A tryptophan lies in a loop at the edge of the site studied here on bacterial adenylyl-sulfate kinase. Beside it are a short stretch of strand and a helical face on which alanines are flanked by arginines and glutamates. The binder is a helical miniprotein of 64 residues. All structures, and every gain, loss or tie in binding described below, are computed rather than measured.

Target sequence: MPSLIAFSGLPGVGKSTIARALSERIQAVYVRVDAVEAALKASVLIIHPAEDAGYRAAAAVARDNLTIGLDVVADTVNPVRETRALWAAIAAEAGARLVNVEVVCSDAGEHRRRVESRKSDIAGLSLPDWDAVQGRRFEPWMGDRLTLDTTELPIADCIARITDYIASRT

Starting binder sequence: MSFEERVKAIMEALRQIEPEYAEKIEAVVEKYGLTDKTEEEVREEVREVLEQMGKAARYFLRVL

Predicted structure:
Amino acid sequence: MPSLIAFSGLPGVGKSTIARALSERIQAVYVRVDAVEAALKASVLIIHPAEDAGYRAAAAVARDNLTIGLDVVADTVNPVRETRALWAAIAAEAGARLVNVEVVCSDAGEHRRRVESRKSDIAGLSLPDWDAVQGRRFEPWMGDRLTLDTTELPIADCIARITDYIASRT
Amino acid sequence: MSFEERVKAIMEALRQIEPEYAEKIEAVVEKYGLTDKTEEEVREEVREVLEQMGKAARYFLRVL
Repeated sequence: MPSLIAFSGLPGVGKSTIARALSERIQAVYVRVDAVEAALKASVLIIHPAEDAGYRAAAAVARDNLTIGLDVVADTVNPVRETRALWAAIAAEAGARLVNVEVVCSDAGEHRRRVESRKSDIAGLSLPDWDAVQGRRFEPWMGDRLTLDTTELPIADCIARITDYIASRT
Repeated sequence: MSFEERVKAIMEALRQIEPEYAEKIEAVVEKYGLTDKTEEEVREEVREVLEQMGKAARYFLRVL
């Protein structure tokens, strides 16, 4: 049974670094919603605002890879129940295990420093400033998930906690 | 996937996202085990719970 590991967290909390490292460690397919959205916006289509287009396209890729038996890591903000339900439904359709990982940075000063010092590795992607990050709609998680606070945990420890959490759910 | 497997998958997903709706669906399934309801009657009750979730329901309705 493959796993869909769905990340959730505001920009600048460190989730992409963790998601990429995890994908390499467990040999999972890495699907980055921001990269998909940036590619769609760079196409000949006129899609402004993009709405959920990046999420829906990324979910279609994830579903196919889960269906053929590959683990998938979804690198996403995943801020609202609608997007969280989309990933959950993809896992259910593919017969995959859903693993939600929420990443936070509880030290606001450190979070701000990370947001303000980031540079985009995606062509055409504008990174949000601190005010945009702070104003981002992000619904609290109310259910089962792994929560990681990157203020307190090095990346290697985050990976170890995720792999232990995945194993505990098999 | 059988209907039972689909409902189980929906409940497990909802425990992570919307645990109150997971509980409502679990109650429907428990009643099914104690009554003469048909699979179609249970499916309709599960659909009614999911529809209380608004727009997010559309993704789970595809699974059901």

Each design is made from the best design so far and compared with it. Replacements always refer to the binder.

The first design is R62K, in the binder's fourth helix, where the arginine forms a salt bridge with target E93. For this variant, the predicted affinity holds about steady, and the starting design is retained. The lysine loses the bridge and lies near the like-charged target R56, which suggests that the original pairing contributes little.

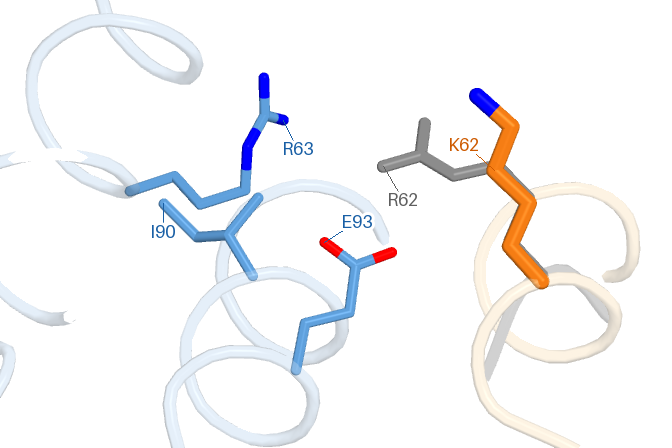
R62K near target R63, I90 and E93, with the old side chain in gray, the new one in orange and target residues in blue. Throughout, dashed lines are the polar contacts of just the one model drawn; the text goes by what most predictions agree on, which may be fewer bonds.

A13K replaces an alanine of the first helix that just grazes target A88 and L98. This change sharply decreases the computed affinity and is discarded. No reliable bound arrangement emerges, probably because a long, charged side chain cannot fit into so close and nonpolar a space.

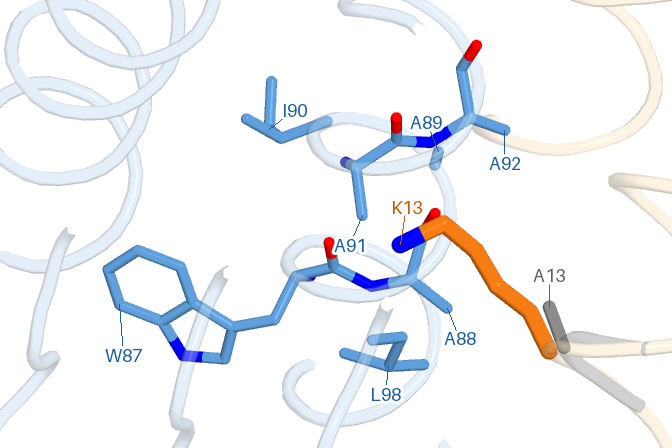
A13K, laid onto the earlier design's pose, with target residues including A88, A92 and L98.

M1R alters the binder's N-terminal residue, which has only slight contact with target A92. With this replacement, binding is expected to increase, and the variant becomes the best design so far. The arginine hydrogen-bonds to the backbone of A92. Elsewhere, binder E12 gains a salt bridge with target R169, and binder A13 and I17 settle against target A88 and A85, respectively, although binder V63 loses target A89. A donor that reaches the end of the target helix may help seat the binder's whole first helix.

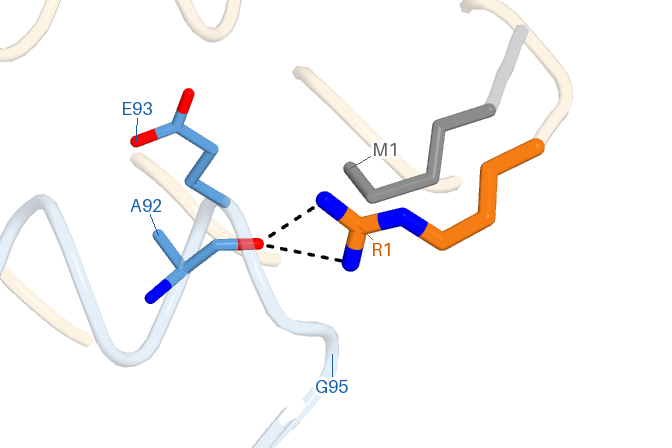
M1R with target A92, E93 and G95.

K55Y replaces a fourth-helix lysine that has no persistent contact with the target. Its modelled binding is stronger than that of the best design so far, and it is carried forward with M1R. The tyrosine rests against target R81, E82 and A85, and binder Y59 gains contact with target A89. The ring plausibly covers the alanine and the aliphatic stems of its charged neighbours, while removing a positive charge near R81.

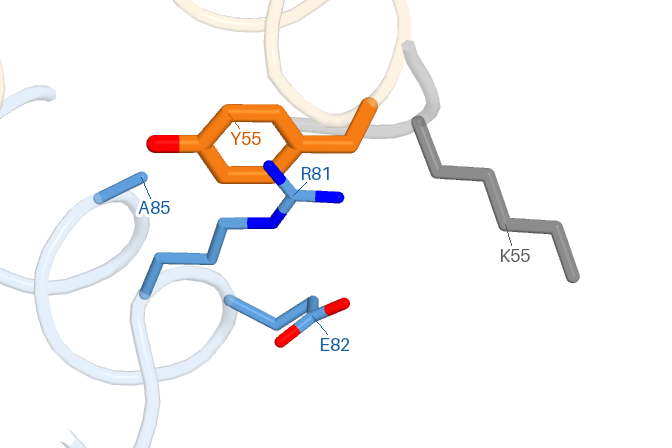
K55Y with target R81, E82 and A85.

Q16G removes a first-helix side chain from a close network: the glutamine hydrogen-bonds to the backbone of target L98 and N100, also bonds to the N100 side chain, and lies against L98 and D144. Benchmarked against the best design so far, the variant ranks lower for predicted binding and is dropped. Glycine merely brushes target N100, W141, G143 and D144, and the bridge from binder E12 to target R169 disappears. Loss of the amide's bonds to the strand is the likely cause.

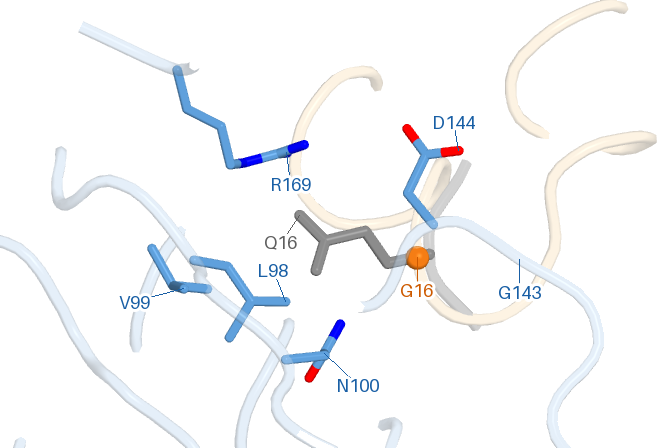
Q16G with target residues including L98, N100 and D144.

F60Y adds a hydroxyl to a fourth-helix ring that sits on target A88 and A89. Versus the best design so far, it is predicted to bind about equally well, so it is not adopted. The tyrosine contacts target A85 instead. Binder A56 and V63 gain packing while binder R1, A9 and A13 lose contacts, and these shifts may roughly cancel.

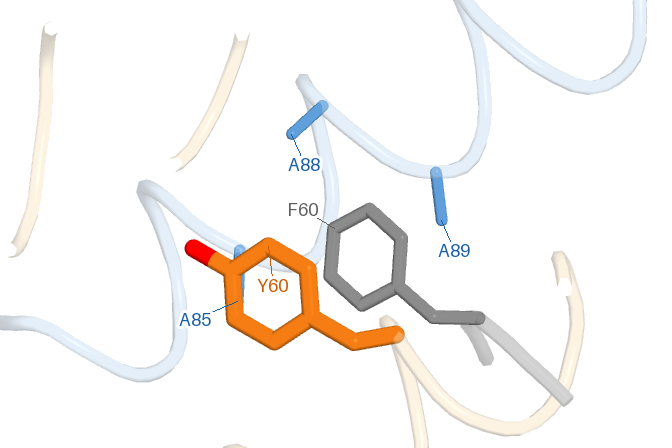
F60Y with target A85, A88 and A89.

Y59W enlarges the neighbouring ring, which hydrogen-bonds to target R56 and lies against L86 and A89. The computed affinity is essentially unchanged, and tyrosine stays. Tryptophan covers target A85, L86 and A89 without the hydrogen bond, suggesting that broad nonpolar coverage can stand in for it.

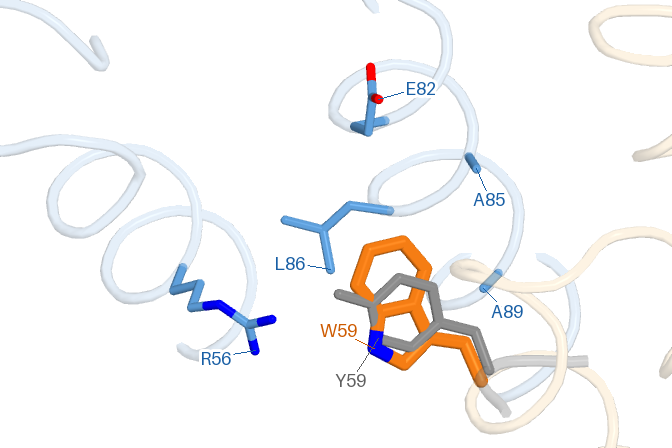
Y59W with target residues including R56, A85, L86 and A89.

V63K replaces a valine near the binder's C terminus that nestles against target A92 and E93. The change greatly decreases the predicted affinity and is set aside. Lysine keeps contact with E93 and even forms a salt bridge with it, but leaves A92. An exposed ion pair appears to be a poor exchange for compact nonpolar packing.

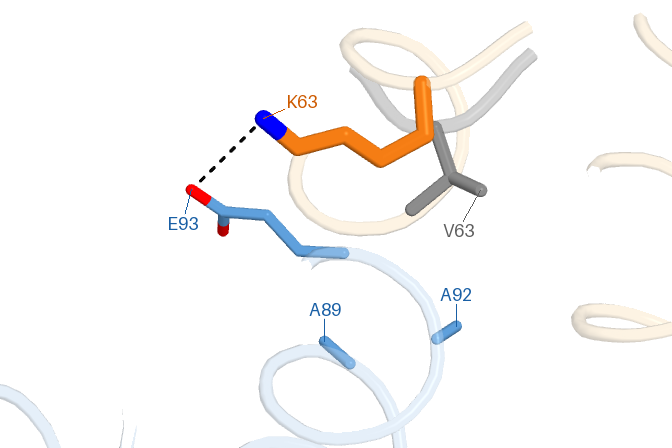
V63K with target A89, A92 and E93.

Q16L puts a nonpolar side chain of similar size in place of the glutamine bonded to target L98 and N100. Binding is expected to decrease, and the replacement is not kept. Leucine still touches L98, but its side chain cannot form hydrogen bonds. The binder also loses the E12 bridge to target R169, the backbone bond from R15 to target D144, and Y59's contact with target A89. Bulk alone seems insufficient here.

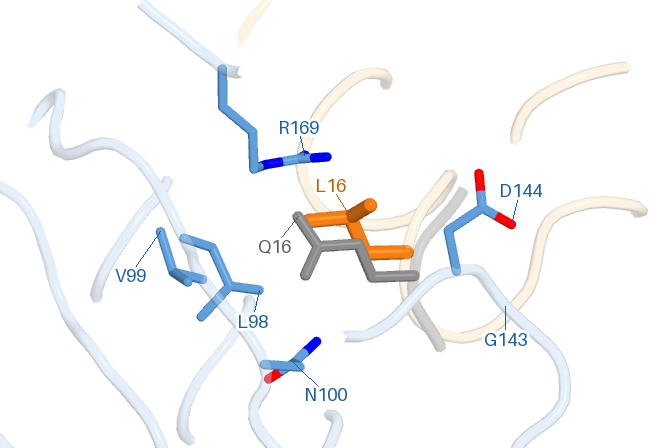
Q16L with target residues including L98, N100 and D144.

Q16N keeps the amide that bonds to the target strand but shortens the side chain by one methylene. Modelled binding is much weaker than that of the best design so far, which stands. Asparagine only skims target L98, N100, G143 and D144, and the links from binder E12 and R15 are again lost. The amide apparently needs glutamine's reach.

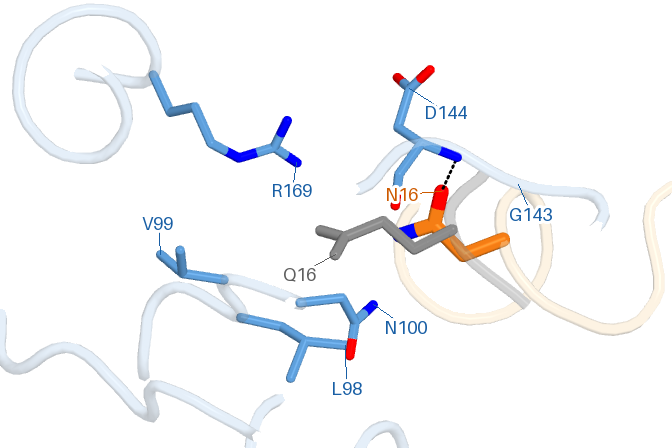
Q16N with target residues including L98, N100 and G143.

Q16V exchanges the same strand-bonding glutamine for a short, branched residue. This variant ranks far lower for predicted binding and is rejected. Valine touches target L98 and makes a backbone hydrogen bond with D144, while binder E12 and R15 lose their links. None of the residues substituted here reproduces glutamine's bonds to the strand, which probably explains the shared decline, though the contacts do not show why asparagine and valine fare worst.

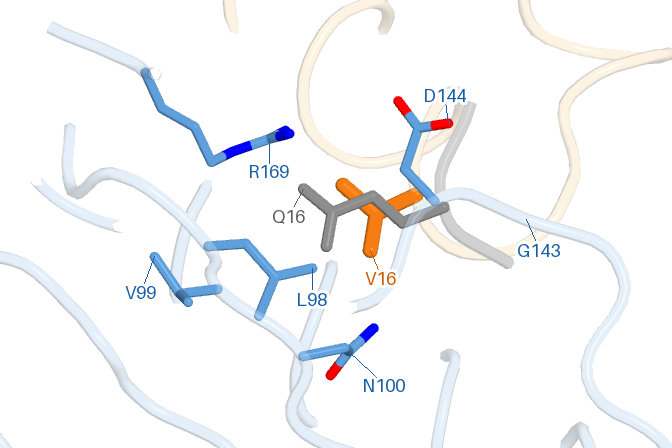
Q16V with target residues including L98, N100 and D144.

A9G/Q16G/I17T trims the first helix at an alanine resting on target A92, at the strand-bonding glutamine, and at an isoleucine contacting target R84, A85, A88 and W141. The combination is predicted to bind worse and is not carried forward. Binder G9 scarcely reaches A92, G16 makes a backbone bond with target G143, and T17 retains only R84. Binder R15 gains packing against target D144, but the E12 bridge is lost. Q16G is unfavorable by itself and could account for the decline, leaving the other effects unresolved.

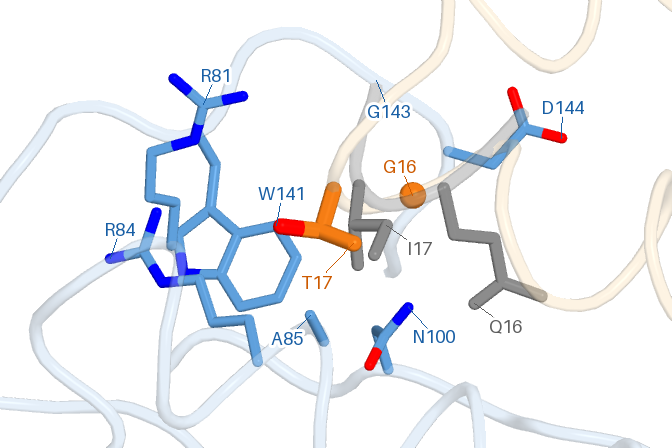
Q16G and I17T with target residues including R84, N100, W141 and G143.

R58A removes a fourth-helix positive charge that lies close to target R56. The predicted affinity stays about level, and the arginine remains. Alanine makes no lasting target contact. Any repulsion relieved is presumably small, as might be expected between flexible, solvated side chains.

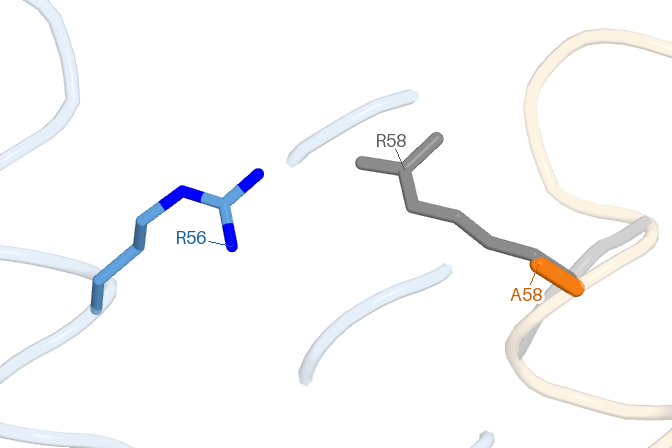
R58A with target R56.

E12S/Y59F/F60Y alters the glutamate paired with target R169, the tyrosine touching target R56, L86 and A89, and the phenylalanine on target A88 and A89. Together these changes decrease the computed affinity, and none is kept. Binder S12 has no stable partner, F59 lies against target R56, E82, A85 and L86, and Y60 contacts A85. Binder A13 and I17 lose packing, A56 and V63 gain some, and R62 approaches the like-charged target R56. Since F60Y alone is about neutral, the lost salt bridge or the lost hydroxyl at position 59 may be responsible, but neither is isolated.

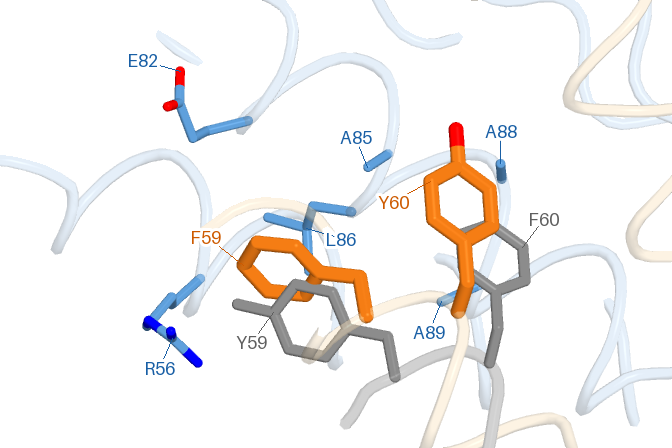
Y59F and F60Y with target residues including R56, A85, L86 and A88.

E12D shortens the first-helix acid that pairs with target R169. Binding is expected to stay about level, so glutamate is retained. Aspartate preserves the salt bridge, suggesting that the flexible arginine accommodates either length.

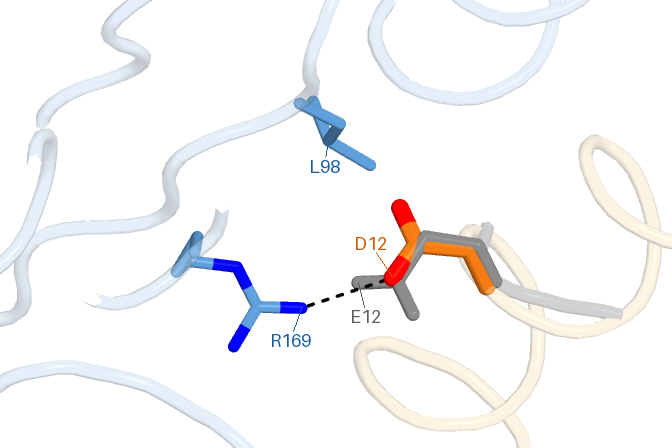
E12D with target L98 and R169.

I17T/A56L/R62P changes the isoleucine on target R84, A85, A88 and W141, a fourth-helix alanine that hardly reaches target A85, and an arginine that by now has no regular target contact. Modelled binding is stronger, and this variant becomes the best design so far. Binder T17 keeps only R84, L56 packs against target R81 and E82, and P62 makes no persistent contact, while binder Y59 loses target A89. The leucine's added surface is a plausible source of the gain, but no replacement in this set is tested alone.

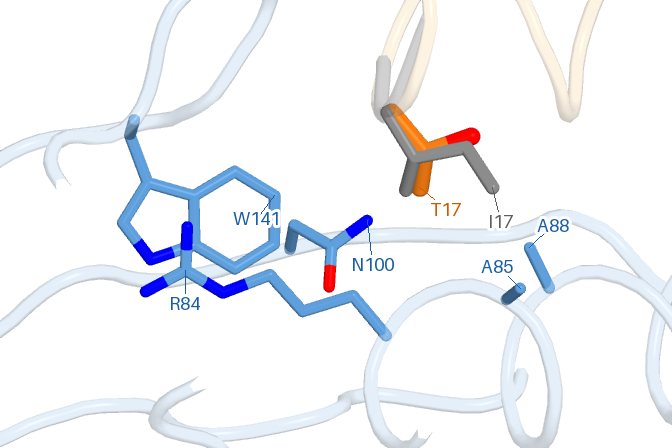
I17T with target residues including R84, A85, A88 and W141.

E18D shortens the acid in the loop after the binder's first helix, which forms a salt bridge with target R81. Against the new best design, it ranks lower for predicted binding and is dropped. Aspartate still pairs with R81, so the contacts do not explain the decline, though the shorter side chain may strain the geometry.

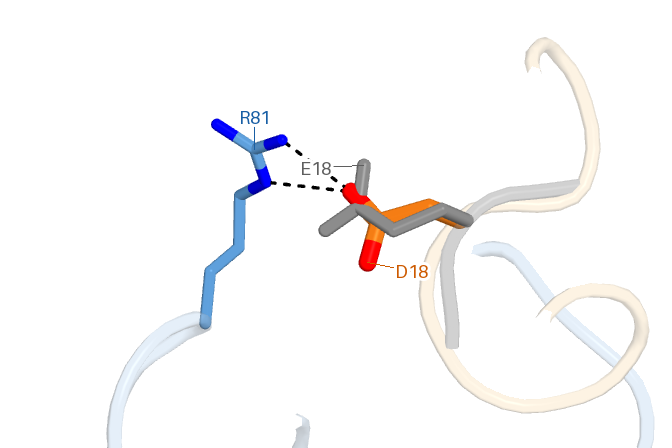
E18D with target R81.

E18K reverses the charge of that same partner of target R81. It is predicted to bind far worse and is discarded. The modelling yields no dependable placement of the binder, consistent with an attraction to R81 having become a repulsion.

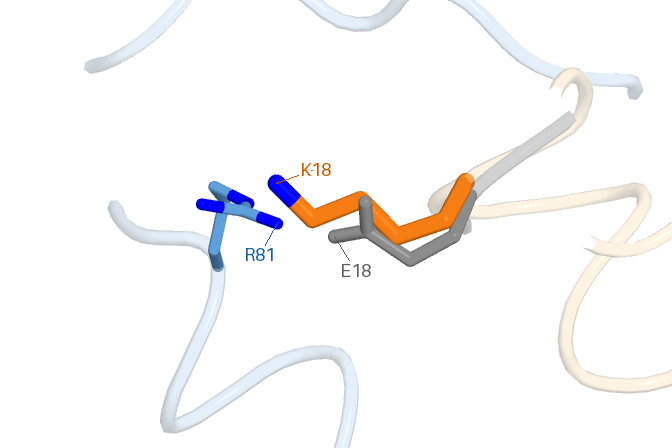
E18K, laid onto the earlier design's pose, with target R81.

Y59Q replaces the ring that now lies on target A85 and L86. The computed affinity declines steeply, and tyrosine is kept. Glutamine touches only L86, and binder R58 is no longer close to target R56. Given the tolerance for tryptophan, this patch probably calls for a broad aromatic surface.

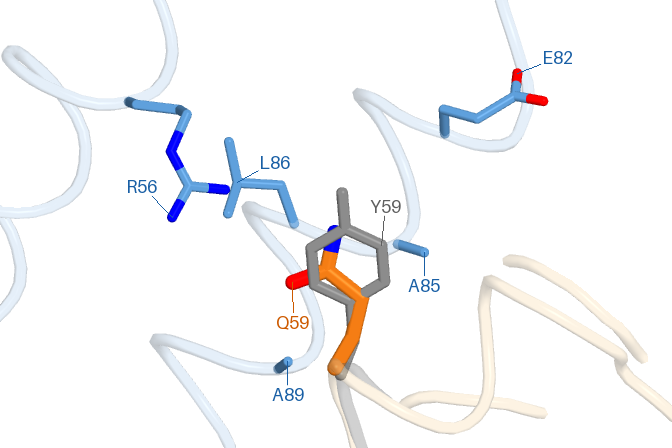
Y59Q with target residues including A85, L86 and A89.

The best design overall is M1R/I17T/K55Y/A56L/R62P. Its interface is modelled with confidence, and it is predicted to bind far better than the starting design.

Final binder sequence: RSFEERVKAIMEALRQTEPEYAEKIEAVVEKYGLTDKTEEEVREEVREVLEQMGYLARYFLPVL

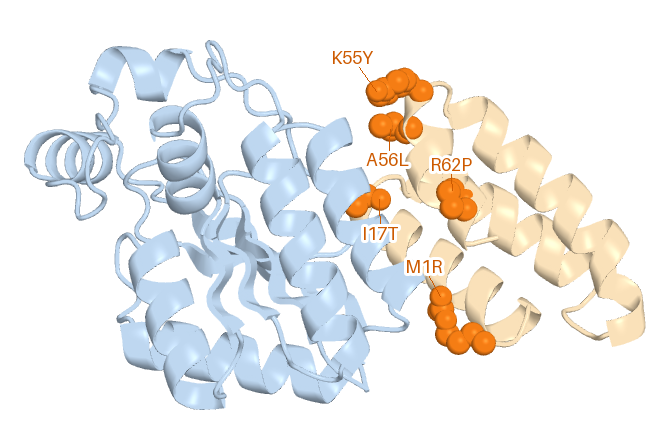
The whole final complex, with the target in pale blue, the binder in pale orange and the side chains that differ from the start as orange spheres.

The predictions favor a binder that combines precise polar contacts with close nonpolar coverage of the target helix. Position 16 needs glutamine's length and amide to bond with target L98 and N100. Position 18 favors glutamate opposite target R81, while position 12 accepts either acid opposite R169. Arginine at position 1 is favored, reaching the backbone of target A92 and E93.

Over target A85, L86, A88 and A89, the predictions favor aromatic rings at binder positions 59 and 60, flanked by a small residue at 13 and a compact nonpolar one at 63. Larger side chains near target R81 and E82 also appear useful, although Y55 makes no steady contact in the final model and L56 is supported only in combination. Positions 58 and 62 seem permissive. The changes to avoid are lysine at 13, 18 or 63, a shorter or nonpolar residue at 16, a shorter acid at 18, and glutamine in place of the ring at 59.